# Mutating an antibody Fv against a Helicobacter DUF3240 protein

One helical aspartate stood out at this site on the target, a DUF3240 domain-containing protein from Helicobacter. Four residues of the starting antibody's CDR-H3 gathered around it.

Target sequence: MCVFEIYADIRLKDAIVDMLLERRLNDFFYFVCDKYASRTLLQTSREQVSGRKEYGVFRLFVDYDSADELSRAIYEEYEREGVRCYMLEGVKEVP

Starting Fv: VH: QVQLQQWGAGLLKPSETLSLTCAVYGGSFDFLYWSWIRQPPGKGLEWIGEINQEGDTNYNPSLKSRVTMSVDTSKNQFSLKVSSVTAADTAVYFCARVFGRRRGMDVWGKGTTVTVSS VL: QSVLTQPPSASGTPGQRVSISCSGSSSNIGDNFVWWYQQLPGTAPKLLIFLNDLQPSGVPDRFSGSKSGTSASLAISGLRSEDEADYYCAAGDSSLNRAVFGTGTKVTVL

Folding the sequences together gives this model.
């Protein structure tokens, strides 16, 4: 089992939700957060003044094959939008 | 939780321009398509077109010469204009959210009745 | 123009199963997901079935969808008086690059 996480600008939330649901991945968490980043990521005047950008993180608990397939789909659709995916293997659900 | 609120003038004379706006609440706007659909009295649903946050559009070919859609991403709004209206444009007009660019509409506005006087 | 074909009406008594067909082509139902909408009188359409056979939250599981080849079907089991409405199928059309809707079916509960 893997923890699979998708980090994306909050403006992409519902588009990514639809991608997950289409793949029958309907059990996940979403967290809103601030990303502190370099000037090249900050595009609005407000972001450039604050040094942060509003982000969200999708967290899924899936098998490796599902995580691998999803990472390729995210790359194909959102690579230009700076979406990042990370995987942690060896995760166990405890009773 | 996503809600669509729509508004615009409901009574028009022939040759006028229909103008409707839809605002999106409770959800994100980018990388989705947003659609307008109409329903003449006692008839079925007719797809008008769709637009994304970059202003990319797809229009129903039978209406394309008279239809313009636009977006205002700073307000999470999208709009429809239909020029040179006639009695045939009398309908209830709905805005809708498109699921994953698959041209299925999963959230609908409540509709705006537009009547073009004869 | 391009329209998915549905029977104009269907009826049943409370508790019965009613099925509504939706006929299309390879460029729409064949290659694309099917959607079903319920429209109560004087209201906006409501999503009933998405991605061929899934119910959104709040839709009873007595509504079911299926797809085979270029045709789709909506079934309503355990028919109730509140199910009296117009029902529309829909799909994307790959060749027309647009959404297409069915002709609509009025369901009457006898």
């Amino acid at each position: 089992m893997c923890v699979f996480e998708i980090y994306a600008d909050i403006r992409l939330k519902d588009a990514i939700v639809d991608m997950l649901l289409e793949r029958r991945l309907n059990d996940f968490f979403y967290f809103v957060c601030d990303k502190y980043a370099s000037r090249t990521l900050l595009q609005t005047s407000r972001e450039q003044v604050s040094g942060r950008k509003e982000y969200g993180v999708f967290r899924l608990f899936v098998d490796y094959d599902s995580a691998d397939e999803l990472s390729r789909a995210i790359y194909e659709e959102y690579e230009r939008e700076g979406v990042r995916c990370y995987m942690l293997e060896g995760v166990k659900e405890v009773p | 939780q996503v809600q669509l609120q729509q508004w615009g003038a409901g009574l028009l004379k022939p040759s006028e321009t229909l103008s409707l706006t839809c605002a999106v609440y409770g959800g994100s706007f980018d990388f989705l398509y947003w659609s307008w659909i109409r329903q003449p009295p006692g008839k079925g649903l007719e797809w008008i077109g769709e637009i994304n946050q970059e202003g990319d559009t797809n229009y129903n070919p039978s209406l394309k010469s008279r239809v313009t859609m636009s977006v205002d991403t700073s307000k999470n709004q999208f709009s429809l204009k239909v020029s040179s209206v006639t009695a045939a444009d009398t309908a209830v007009y709905f805005c809708a959210r498109v699921f994953g660019r698959r041209r299925g509409m999963d959230v609908w506005g409540k509709g705006t009745t537009v009547t073009v006087s004869s | 123009q391009s329209v998915l074909t549905q029977p104009p009406s269907a009826s049943g008594t409370p508790g019965q199963r009613v099925s509504i067909s939706c006929s299309g082509s390879s460029s729409n139902i064949g290659d694309n997901f099917v959607w079903w909408y319920q429209q109560l009188p004087g209201t906006a359409p409501k999503l009933l079935i998405f991605l061929n056979d899934l119910q959104p939250s709040g839709v009873p599981d007595r509504f079911s969808g299926s797809k085979s080849g270029t045709s789709a079907s909506l079934a309503i089991s355990g028919l109730r008086s509140e199910d009296e409405a117009d029902y529309y199928c829909a799909a994307g059309d790959s060749s027309l690059n647009r959404a297409v809707f069915g002709t609509g079916t009025k369901v009457t509960v006898l």

All structures and effects on binding here were computational calls from predicted interfaces, and none was measured. Numbering is sequential along each chain, with antibody residues labelled heavy or light.

At the start, CDR-H1 lay against target R11, L12, D14, A15, Y78 and E81. CDR-H3 surrounded that aspartate, D18, and reached target L21, E22 and E77, while the light chain met target E22 and the loop residue R24.

## Heavy R102H

In the prediction, the heavy R102H mutant seemed to bind about as strongly as the start. This CDR-H3 arginine had formed a salt bridge with target E22, whereas histidine hydrogen-bonded to the glutamate and rested against it. A polar partner apparently served as well as a charged one. The start remained the running best.

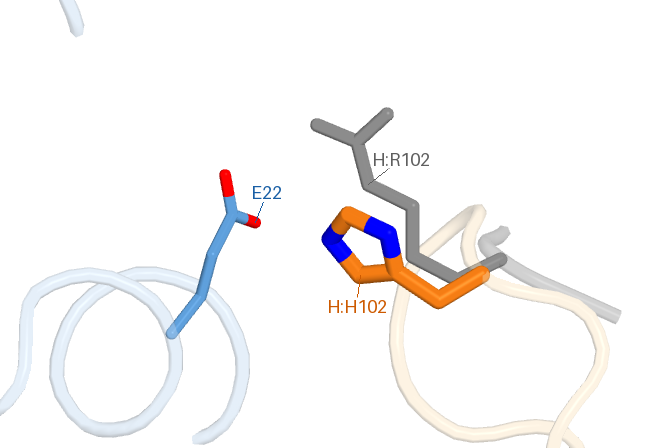
Heavy R102H beside target E22, with the old side chain gray, the new one orange and the target residue blue. Here and below, any dashes link polar atoms that lie close in one sampled model; the text counts only contacts that most of the models share.

## Heavy G100K

When introduced into CDR-H3, heavy G100K impaired predicted binding. The glycine backbone had hydrogen-bonded to target D18, and the mutant could not be placed reliably. Lysine might look attractive near an acid, but the loop may have needed glycine's small size or flexibility to make that bond.

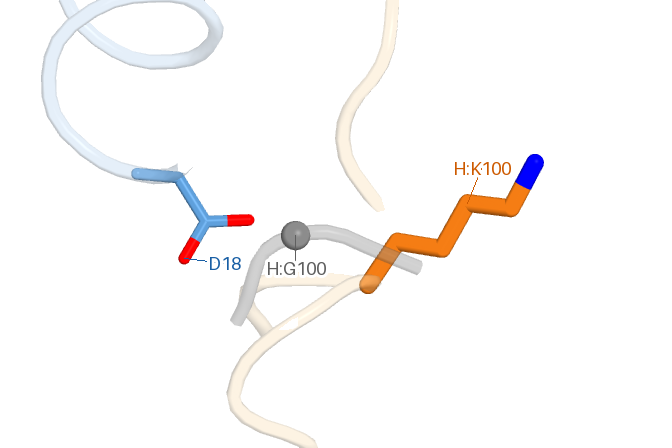
Heavy G100K with target D18.

## Heavy D30S

Heavy D30S was modelled next, and it appeared to weaken binding. The CDR-H1 aspartate had lain against target R11 and formed a salt bridge with it. The mutant's pose was uncertain, but neutral serine cannot supply that charge pairing, which was the likely cost.

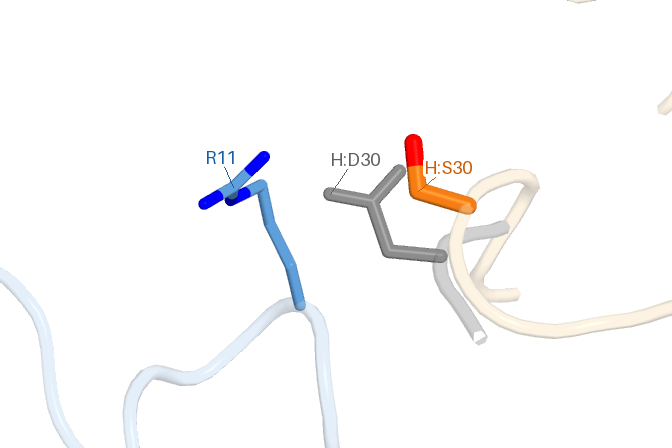
Heavy D30S with target R11.

## Heavy F99R

The heavy F99R mutant was predicted to bind far less strongly than the running best. In CDR-H3, the phenylalanine had covered target D18 and L21, about a helical turn apart. No dependable pose emerged with arginine, which was presumably a poor substitute for a nonpolar ring against leucine, despite the acids nearby.

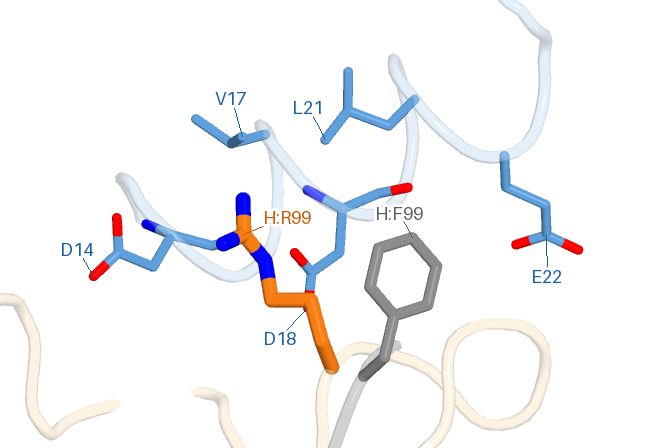
Heavy F99R laid onto the earlier design's pose, with target D14, V17, D18, L21 and E22.

## Light F33Y

Introducing light F33Y greatly improved predicted binding. The CDR-L1 phenylalanine had rested against target E22, and tyrosine kept that contact while adding a hydrogen bond to it. The hydroxyl probably gave the carboxylate another partner without sacrificing the ring's fit. This mutant became the running best.

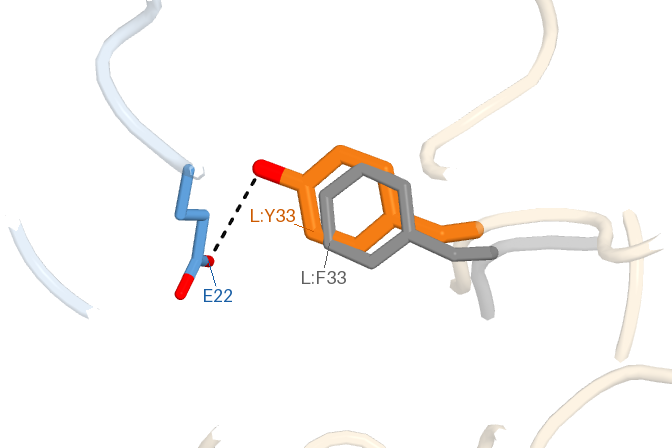
Light F33Y with target E22.

## Light L54V

Modelled on that new background, light L54V appeared to impair binding severely. Both leucine and valine touched target R24 from CDR-L2, so the local contacts did not explain the drop. Elsewhere, heavy R97 switched its salt bridge from target D18 to D14, suggesting that the shorter, beta-branched residue may have changed how the Fv sat.

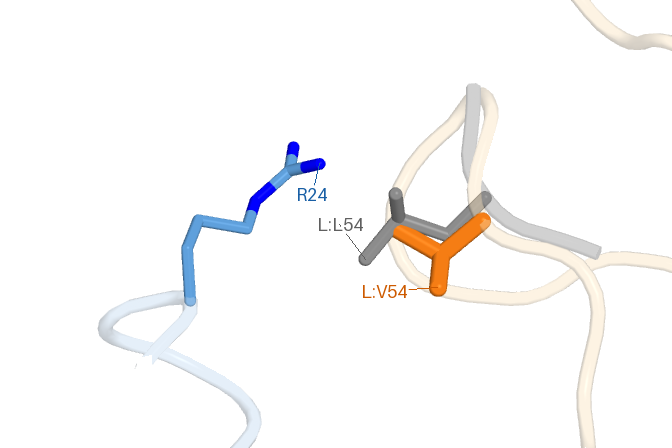
Light L54V with target R24.

## Heavy D30W

The heavy D30W mutant seemed, by computation, to bind less strongly than the running best. Tryptophan still lay against target R11, but the salt bridge was gone. Together with the serine result, this suggested that negative charge mattered here and that contact alone could not replace it.

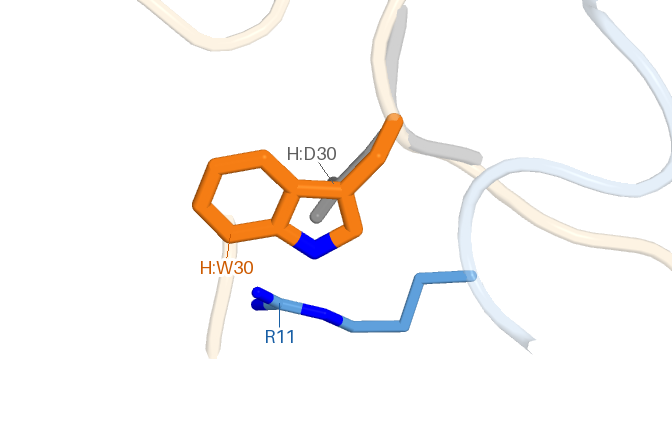
Heavy D30W with target R11.

## Heavy S28W

Placed in CDR-H1, heavy S28W improved predicted binding. Serine had touched target R11 and D14, and tryptophan extended that footprint to I10 and K13. The hydrogen bond from the antibody backbone to target D14 survived, although serine's bond to the D14 backbone did not. Nearby, heavy F31 traded contact with target Y78 for R11.

The broad indole probably helped by covering more of the helix, where even arginine and lysine offer nonpolar stems. The mutation joined light F33Y in the running best.

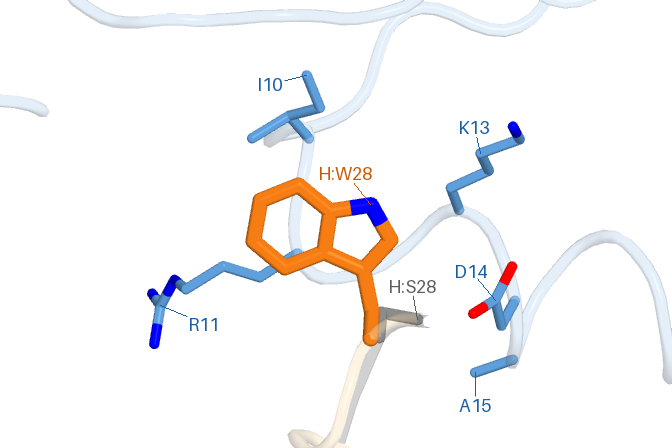
Heavy S28W with target I10, R11, K13, D14 and A15.

## Heavy F31Y

Heavy F31Y, modelled in the same loop, appeared to weaken binding sharply. Phenylalanine had nestled against target R11, L12 and E81. Tyrosine kept the last two and hydrogen-bonded to E81, but lost R11. Accommodating the hydroxyl may have displaced the ring, so the same mutation that helped on the light chain hurt here despite a new hydrogen bond.

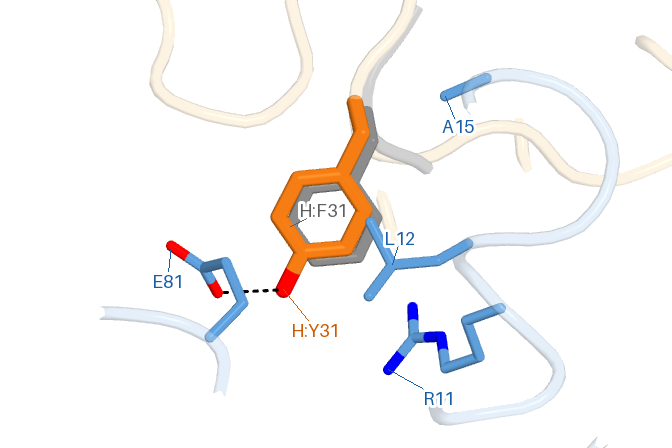
Heavy F31Y with target R11, L12, A15 and E81.

## Heavy R101S

The heavy R101S mutant was computed to bind much more weakly than the running best. This CDR-H3 arginine had formed a salt bridge with target E77. The mutant had no trustworthy pose, but serine lacks both the reach and the charge for that pairing, a plausible reason for the loss.

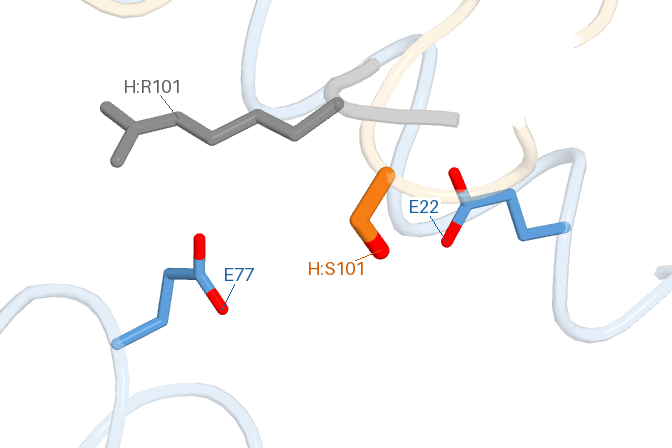
Heavy R101S with target E22 and E77.

## Heavy F31W

Introducing heavy F31W badly impaired predicted binding. Where phenylalanine had fitted against target R11, L12 and E81, tryptophan's placement was unresolved. Since both larger aromatics fared poorly, I would infer that space here was tight.

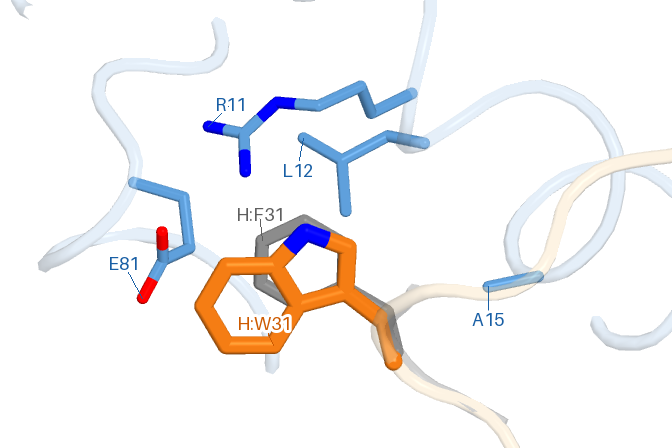
Heavy F31W laid onto the earlier design's pose, with target R11, L12, A15 and E81.

## Heavy L32H

The modelled heavy L32H mutation appeared to reduce binding. Histidine kept this CDR-H1 leucine's contacts with target D14 and A15 and added a hydrogen bond to D18, while heavy W28 gained one to the target I10 backbone. However, heavy R97 lost its salt bridge with target D18, and heavy D30 lost its packing against target R11. Histidine may have competed with a better partner for the aspartate.

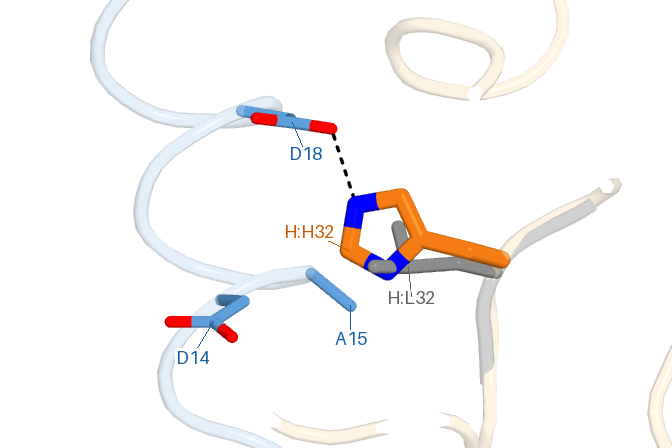
Heavy L32H with target D14, A15 and D18.

## Heavy D106S

The heavy D106S mutant was predicted to bind more strongly than the running best. This CDR-H3 aspartate had held a negative charge close to target D18, whereas serine made no consistent contact with the target. Relief of repulsion was the likeliest explanation, and the mutation was carried forward.

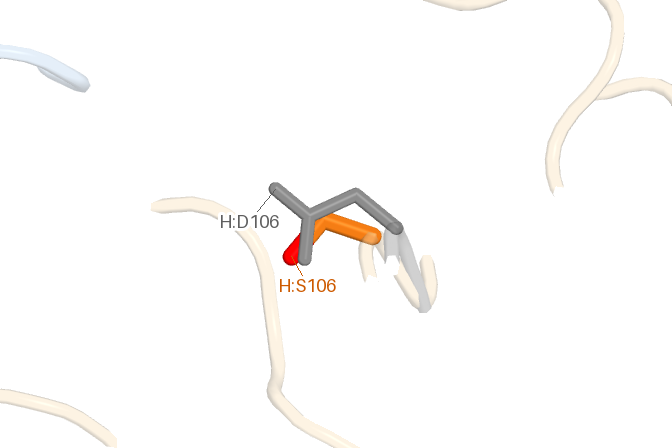
Heavy D106S, with no target residue close enough to draw.

## Heavy F99K

When introduced into this Fv, heavy F99K greatly weakened predicted binding. The ring by then lay across target D18, L21 and E22, and the lysine mutant could not be positioned with confidence. As with arginine, a flexible cation apparently could not replace aromatic packing.

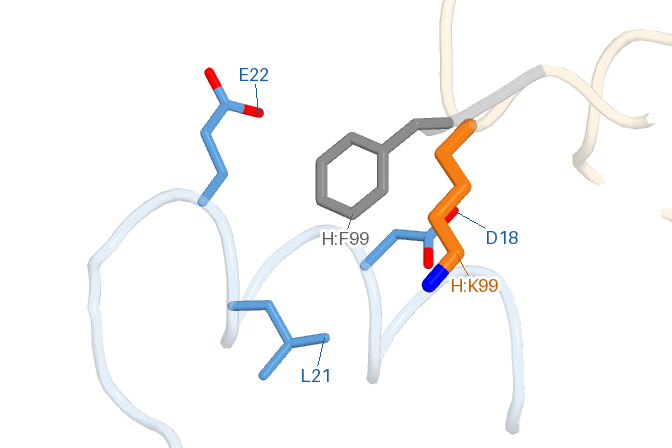
Heavy F99K laid onto the earlier design's pose, with target D18, L21 and E22.

## Heavy W28S

The reversion heavy W28S was modelled, and it appeared to impair binding severely. Serine hydrogen-bonded to the backbone of target R11 and D14 but gave up I10 and K13. Heavy F31 also lost contact with target R11, and light Y33 lost its hydrogen bond to target E22. The indole may therefore have steadied the wider interface, and tryptophan stayed.

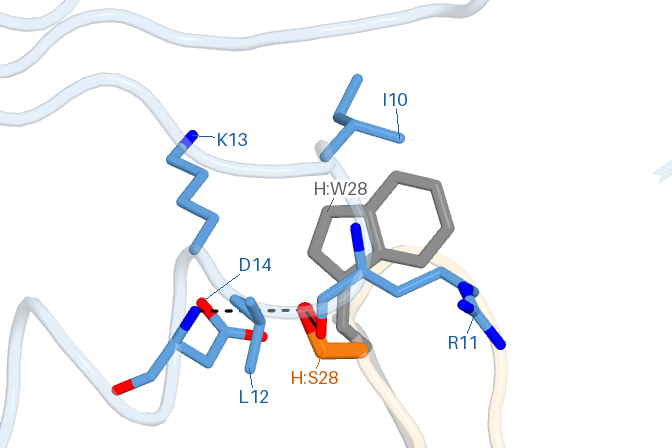
Heavy W28S with target I10, R11, L12, K13 and D14.

## Light F33Y with heavy S28W and D106S

The overall best carried these three mutations. It had a confidently modelled interface and was predicted to bind far better than the start.

Final Fv: VH: QVQLQQWGAGLLKPSETLSLTCAVYGGWFDFLYWSWIRQPPGKGLEWIGEINQEGDTNYNPSLKSRVTMSVDTSKNQFSLKVSSVTAADTAVYFCARVFGRRRGMSVWGKGTTVTVSS VL: QSVLTQPPSASGTPGQRVSISCSGSSSNIGDNYVWWYQQLPGTAPKLLIFLNDLQPSGVPDRFSGSKSGTSASLAISGLRSEDEADYYCAAGDSSLNRAVFGTGTKVTVL

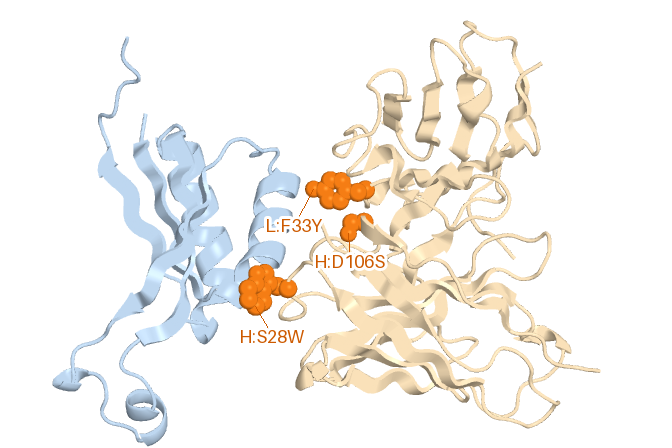
The whole final complex, with the target pale blue, the Fv pale orange and the side chains that differ from the start as orange spheres.

## What this target wanted from a binder

In CDR-H1, the predictions favored a broad aromatic at heavy 28 over target I10, R11, K13 and D14, and an acid at heavy 30 facing R11. They also preferred phenylalanine at heavy 31 and leucine at heavy 32.

Around target D18, they favored keeping the heavy R97 salt bridge (an indirect inference, as that residue was never mutated), a ring at heavy 99, glycine at heavy 100 and neutral serine at heavy 106. Target E77 was best met by arginine at heavy 101. Target E22 suited tyrosine at light 33 and either arginine or histidine at heavy 102, while target R24 suited leucine at light 54.

The predictions argued against enlarging heavy F31, shortening light L54, replacing heavy F99 or G100 with a cation, or leaving an acid beside target D18. An extra hydrogen bond was favored where the existing packing and salt bridges survived it.